A site made largely of β-strands poses a mixed chemical problem: a binder must cover exposed nonpolar side chains while accommodating the charges and backbone groups beside them. Here the site belongs to a YmaF family protein from Bacillota, and the binder is a helical, 67-residue minibinder. All structures and outcomes below come from computation, with nothing measured in the laboratory.

Target sequence: MQKKRLAGKKRTGSSRQRHVHEFQGSTRLAEEGADRHNHRFAGVTGQAIRSGNSHVHEINLENTDFLDHFHNLKKIRTGPAIPVGNGKHVHFVTGRTTLNDGHTHQFRFATLIESPLT

Starting binder: MTRSELIEKYEELLDLARRNPGKESGPGIAEFARRMLEMLREMEDDDDEGFFANAERNLVMAESLLQ

Predicted complex (target, then binder):
Amino acid sequence: MQKKRLAGKKRTGSSRQRHVHEFQGSTRLAEEGADRHNHRFAGVTGQAIRSGNSHVHEINLENTDFLDHFHNLKKIRTGPAIPVGNGKHVHFVTGRTTLNDGHTHQFRFATLIESPLT
Amino acid sequence: MTRSELIEKYEELLDLARRNPGKESGPGIAEFARRMLEMLREMEDDDDEGFFANAERNLVMAESLLQ
Repeated sequence: MQKKRLAGKKRTGSSRQRHVHEFQGSTRLAEEGADRHNHRFAGVTGQAIRSGNSHVHEINLENTDFLDHFHNLKKIRTGPAIPVGNGKHVHFVTGRTTLNDGHTHQFRFATLIESPLT
Repeated sequence: MTRSELIEKYEELLDLARRNPGKESGPGIAEFARRMLEMLREMEDDDDEGFFANAERNLVMAESLLQ
């Protein structure tokens, strides 16, 4: 009894897990004077989420910056896919970090091309 | 790269992509470059170092795909 006991005829999760994107960047500067600063981040998006005639991804990232303070990227949605040829695409992302230490940071970046799961 | 240098490079990329409509990558790279330029032109020179680094990495990727 090969697979009917475990999964049946349907494939869940893996047949809908199409791809993710690597991303890197830093936040924009926030605060004033000697307190002016930003934060670096890098990560991997969630799986593709269908959106109209395209798709988006969700980003949830805990960004750690030593013991002083840090911010998160929480439930950030990318823009739609932007094709760049050879079957590849990227997404533009804009947003704001979580509030921490009395402030937030804005950010914007483009993802790298997708990294297919194989 | 500085903001001004990135703007120059992305303008060159946009022009190159538009001049090569027969390449599969051309239309996509043109739209990508146009949107990157929109962002770069709205920024201040010292405010978005992380985006400038991101833009530089994606410029290399886009140039490679257009070749």

Each variant is compared with the baseline, the best design so far.

## Arg57Asn

Problem: What does Arg57Asn do in the binder's helix 3?

Solution: Predicted affinity is lower. Arginine lies against target Leu112, whereas asparagine finds no lasting partner, probably because it is too short.

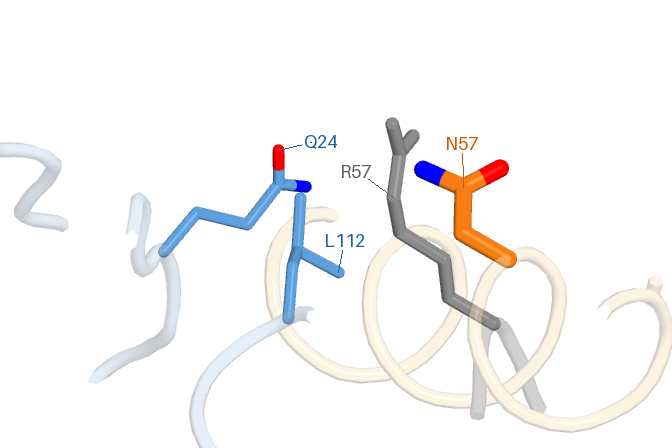
Arg57Asn is shown with the old side chain gray, the new one orange, and target Gln24 and Leu112 blue. Here and below, any dashes link polar atoms that lie close in one sampled model; the discussion ignores those that don't recur across predictions.

## Asn54Glu

Problem: How does Asn54Glu fare, one turn earlier?

Solution: It gives far lower predicted affinity. Asparagine hydrogen-bonds to the target backbone at Gln24 and Ala110 and touches Phe109. With glutamate, the binder cannot be placed reliably; the longer side chain may not fit so close to the strands.

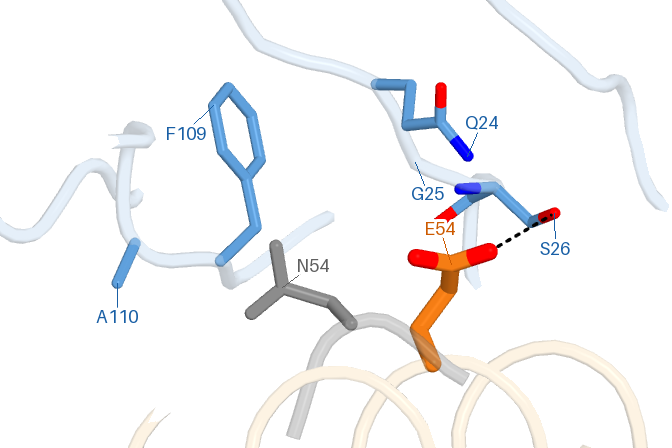
Asn54Glu is shown with target Gln24, Phe109 and Ala110.

## Asp47Ser

Problem: What follows from Asp47Ser, in the loop before helix 3?

Solution: Predicted affinity is higher, and Ser47 joins the baseline. Aspartate's salt bridge to target Arg28 and hydrogen bond to the Leu29 backbone give way to a bond from serine's backbone to target Asn38. Binder Asn58 also gains contact with target Leu112, so the small, neutral residue may let helix 3 settle better.

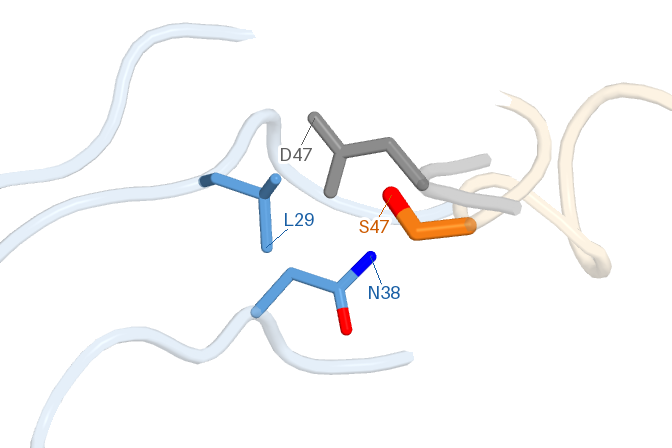
Asp47Ser appears near target Leu29 and Asn38, with the old binder laid onto the new pose.

## Val60Glu

Problem: Does Val60Glu, in helix 3, make a difference?

Solution: Yes, predicted affinity is lower. Neither residue touches the target consistently, so the contacts do not explain why.

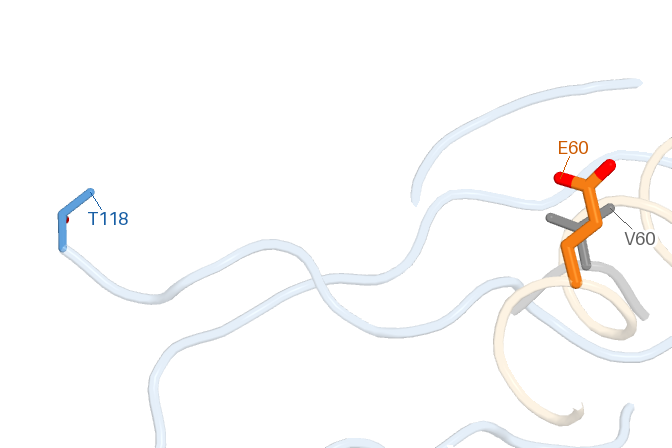
Val60Glu is shown with target Thr118.

## Arg57Tyr

Problem: What happens when Arg57Tyr introduces a ring?

Solution: The variant has lower predicted affinity. In this baseline, arginine forms a salt bridge with target Glu22, hydrogen-bonds to Gln24 and rests on Leu112. Tyrosine keeps only the Leu112 contact, suggesting that the charged tip matters as well as reach.

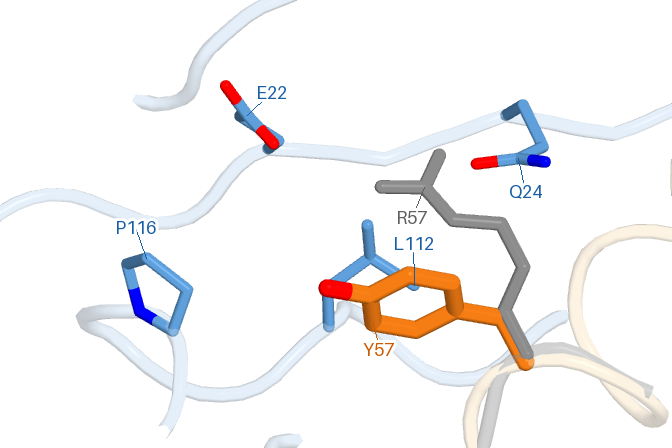
Arg57Tyr is shown with target Glu22, Gln24 and Leu112.

## Ser25Leu

Problem: How does Ser25Leu fare in helix 2?

Solution: Predicted affinity comes out lower. Serine only grazes target Val84 and Gly85, and leucine holds no contact, so it may add nonpolar surface without burying it. Some contacts form elsewhere, but binder Met61 loses target Leu117.

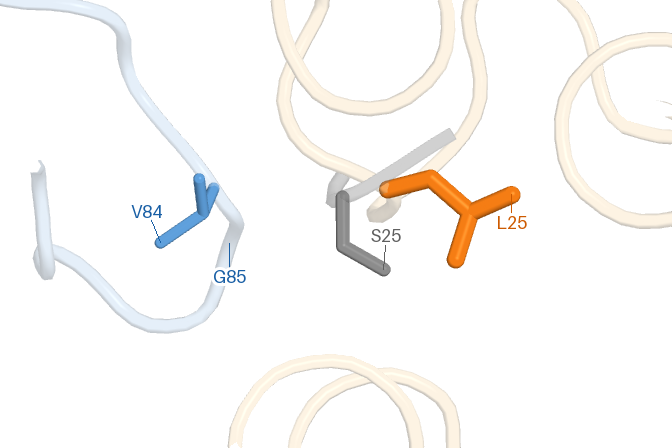
Ser25Leu is shown with target Val84 and Gly85.

## Ile29Tyr

Problem: What about Ile29Tyr, a turn further along?

Solution: This mutation lowers predicted affinity. Tyrosine retains isoleucine's contact with target Val84, and its backbone gains a hydrogen bond to that of target Pro83. Other contacts appear too, leaving the drop unexplained.

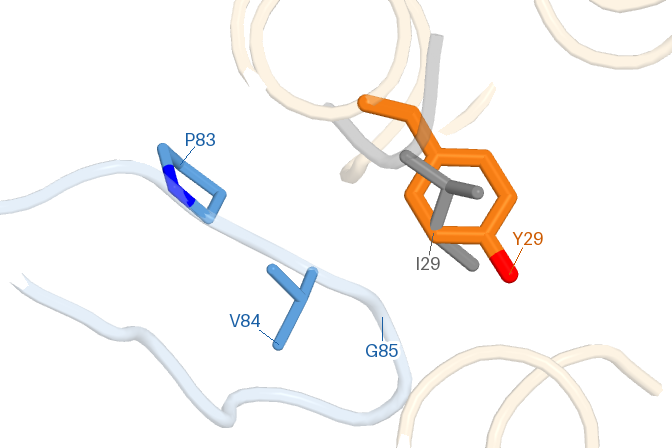
Ile29Tyr is shown with target Pro83 and Val84.

## Asn54Asp

Problem: What does Asn54Asp do in helix 3?

Solution: Predicted affinity is higher, so Asp54 is carried forward. The baseline asparagine touches target Gln24 and bonds to the Ala110 backbone. Aspartate instead hydrogen-bonds to both backbone and side chain of Gln24 and touches Leu112. Binder Asn58 gains a bond to the target's Ile113 backbone, although Arg57 loses its bond to Gln24. Since glutamate carries the same charge, short length seems to be what lets this carboxylate fit.

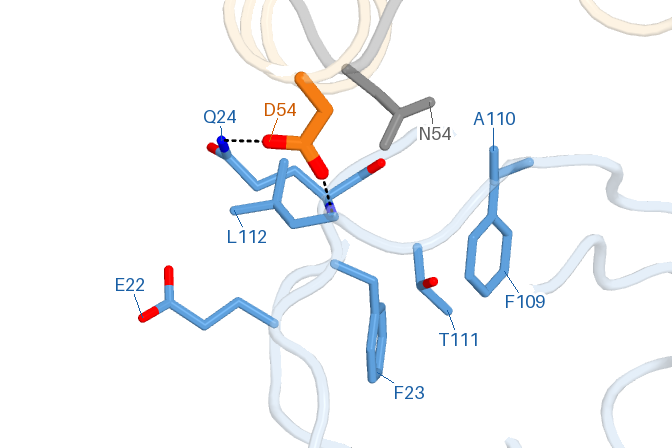
Asn54Asp is shown with target Gln24, Ala110 and Leu112.

## Gly50Glu

Problem: What is the effect of Gly50Glu, early in helix 3?

Solution: Far lower predicted affinity results. Glycine just brushes target Gln24 and Gly25, and the variant has no dependable binding arrangement. A charged side chain may be hard to accommodate so near the strand.

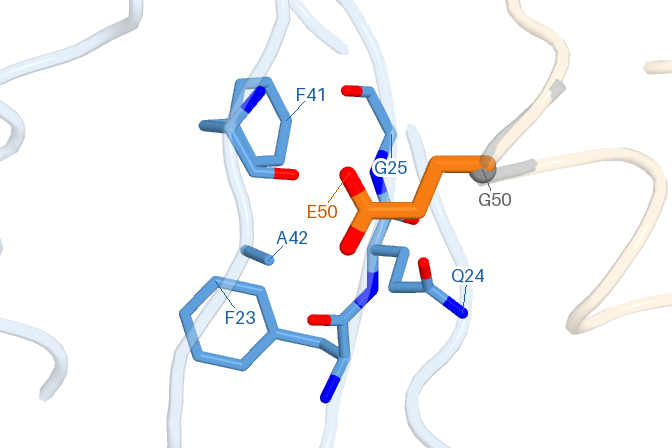
Gly50Glu is laid onto the earlier design's pose, near target Gln24, Gly25 and Phe41.

## Glu49Pro

Problem: How does the neighboring mutation Glu49Pro fare?

Solution: Predicted affinity is about the same, and Glu49 stays. Neither residue has a steady target partner, and proline is often tolerated in a helix's first turn.

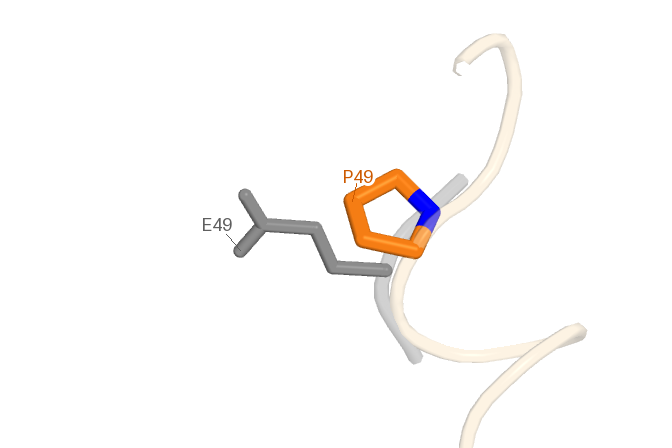
Glu49Pro is shown with no target residue close enough to draw.

## Phe51Val

Problem: What happens when Phe51Val removes a ring from helix 3?

Solution: Predicted affinity hardly changes, and the baseline keeps Phe51. The ring rests on target Phe109, whereas valine meets target Gly25. Binder Met39 loses target Phe92 while binder Arg35 gains target Ile82, so gains and losses may balance.

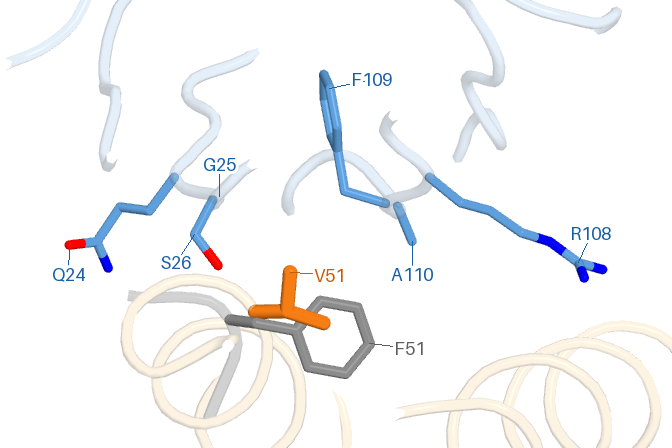
Phe51Val is shown with target Gly25 and Phe109.

## Phe51Leu

Problem: And what does Phe51Leu do?

Solution: Here predicted affinity is far lower. Leucine gives up target Phe109 and only skims Ser26 and Arg108, while binder Asp48 loses its bond to the target's Ser26 backbone. Unlike valine, leucine seems to find no substitute packing.

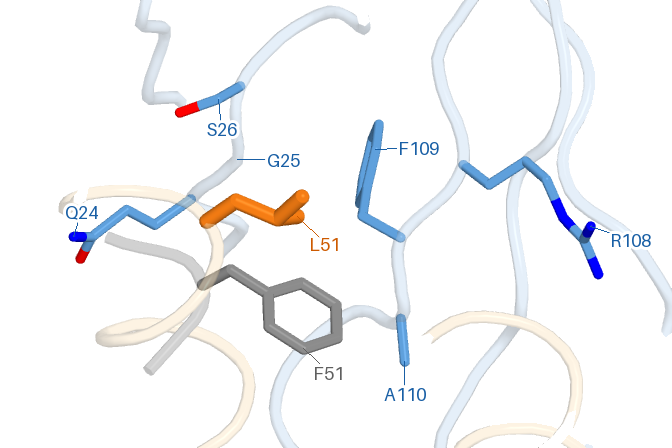
Phe51Leu is shown with target Ser26, Arg108 and Phe109.

## Phe51Tyr

Problem: What does the added hydroxyl of Phe51Tyr bring?

Solution: It brings much lower predicted affinity. Tyrosine leaves target Phe109 for Ser26 and hydrogen-bonds to the Arg108 backbone. Binder Asp48 and Asp54 both lose bonds to the target backbone, suggesting that accommodating the hydroxyl disturbs its neighbors.

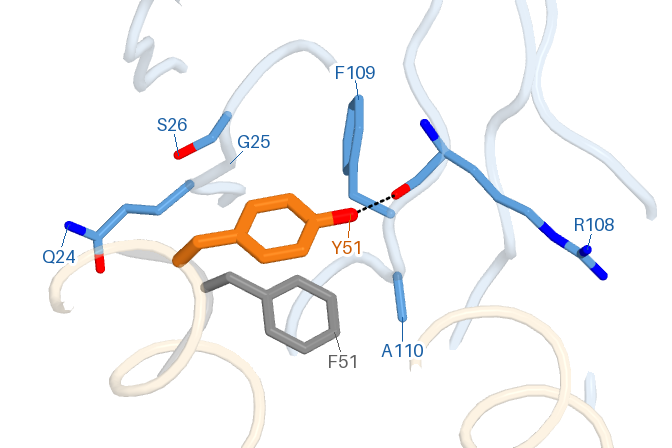
Phe51Tyr is shown with target Ser26, Arg108 and Phe109.

## Arg35Met

Problem: How does Arg35Met fare in helix 2?

Solution: Predicted affinity is far lower. Arginine lies against target Phe92; methionine could in principle do likewise, yet no reliable complex emerges. The position may need a polar tip on its hydrocarbon stem.

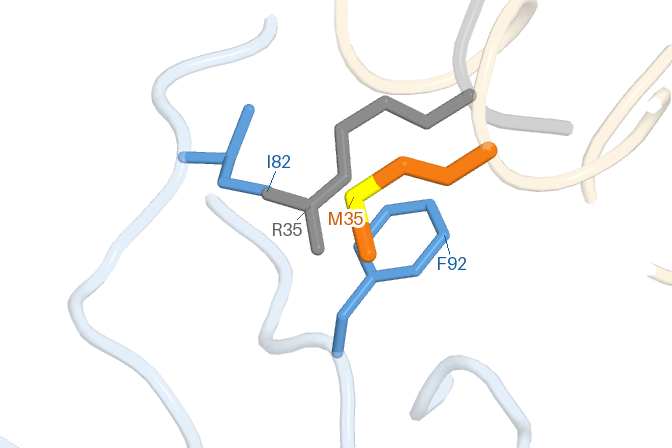
Arg35Met is shown with target Ile82 and Phe92.

## Arg35Glu

Problem: What happens when Arg35Glu reverses the charge?

Solution: The reversal gives higher predicted affinity and enters the baseline. Glutamate preserves the contact with target Phe92 and adds a salt bridge to target Arg108, plausibly replacing repulsion with attraction.

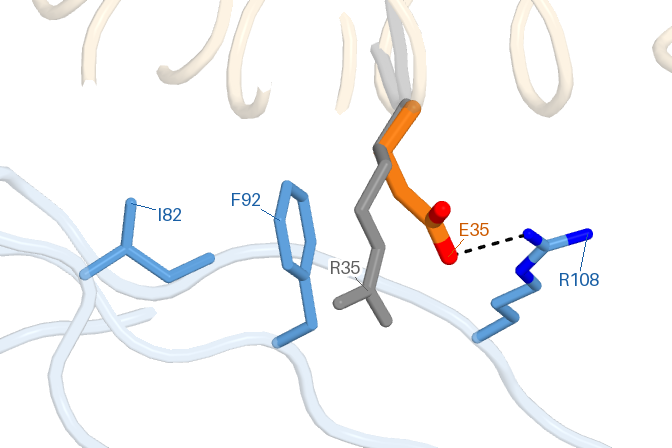
Arg35Glu is shown with target Phe92 and Arg108.

## Phe51Val with Glu35

Problem: What does Phe51Val do now that the binder carries Glu35?

Solution: This time predicted affinity is far lower. Valine trades target Phe109 for Ser26, the binder shifts, and its Asp48 loses contact with target Gly25 and the Ser26 backbone. The earlier tolerance apparently depends on Arg35, the only difference between the two backgrounds.

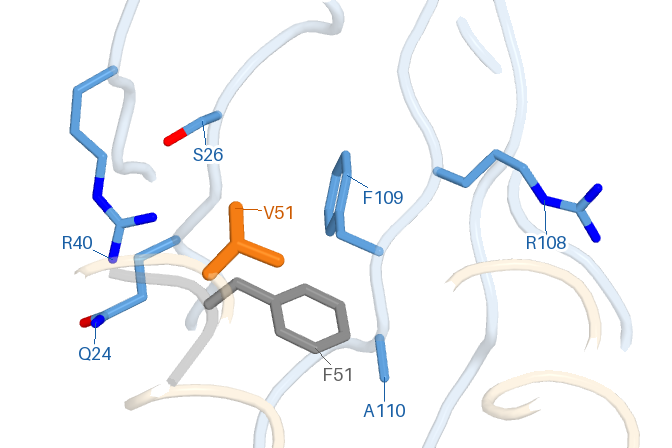
Phe51Val is shown with target Ser26, Arg40 and Phe109.

## Gly50Tyr

Problem: What follows from Gly50Tyr in helix 3?

Solution: Predicted affinity is lower. Tyrosine reaches beyond glycine's light touch to cover target Gln24, Gly25, Arg40 and Phe41. However, binder Asp48 and Asp54 lose hydrogen bonds to the target's Ser26 backbone and Gln24, respectively, which probably outweighs the added packing.

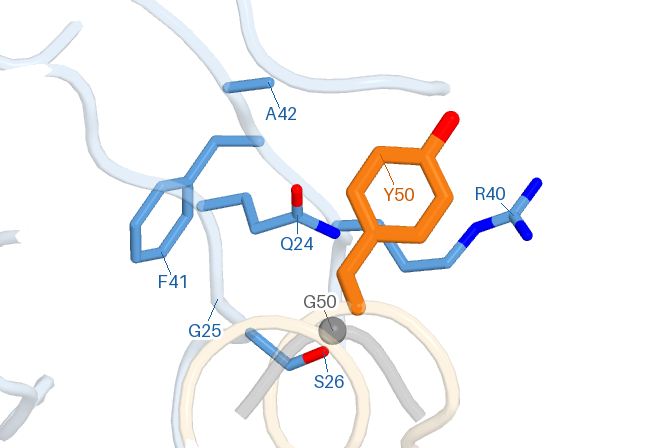
Gly50Tyr is shown with target Gln24, Gly25, Arg40 and Phe41.

## What this target wants

The best design combines Arg35Glu, Asp47Ser and Asn54Asp. Its interface is modelled with confidence, and its predicted affinity is far higher than that of the starting binder.

Final binder: MTRSELIEKYEELLDLARRNPGKESGPGIAEFAREMLEMLREMEDDSDEGFFADAERNLVMAESLLQ

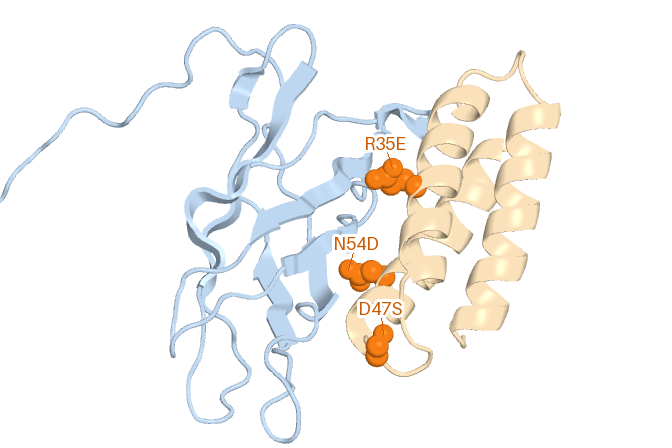
The final complex shows the target pale blue, the binder pale orange, and side chains changed from the start as orange spheres.

In helix 2, the predictions favor nonpolar packing bordered by acids. Binder Ile29 covers target Val84, while Phe32, Met36 and Met39 gather around target Phe92. Glutamate is preferred at binder position 35, joining Glu38 and Glu42 in pairing with target Arg108.

In the binder's loop and helix 3, they favor serine at 47, glycine at 50, phenylalanine at 51 against target Phe109, a short carboxylate at 54 for target Gln24, and arginine at 57 for target Glu22 and Leu112.

They disfavor larger residues at binder positions 25, 29 and 50, extra length at 54, and the uncharged replacements tried at 35 and 57. They also weigh against new contacts that cost binder Asp48 and Asp54 their hydrogen bonds to the target's strand.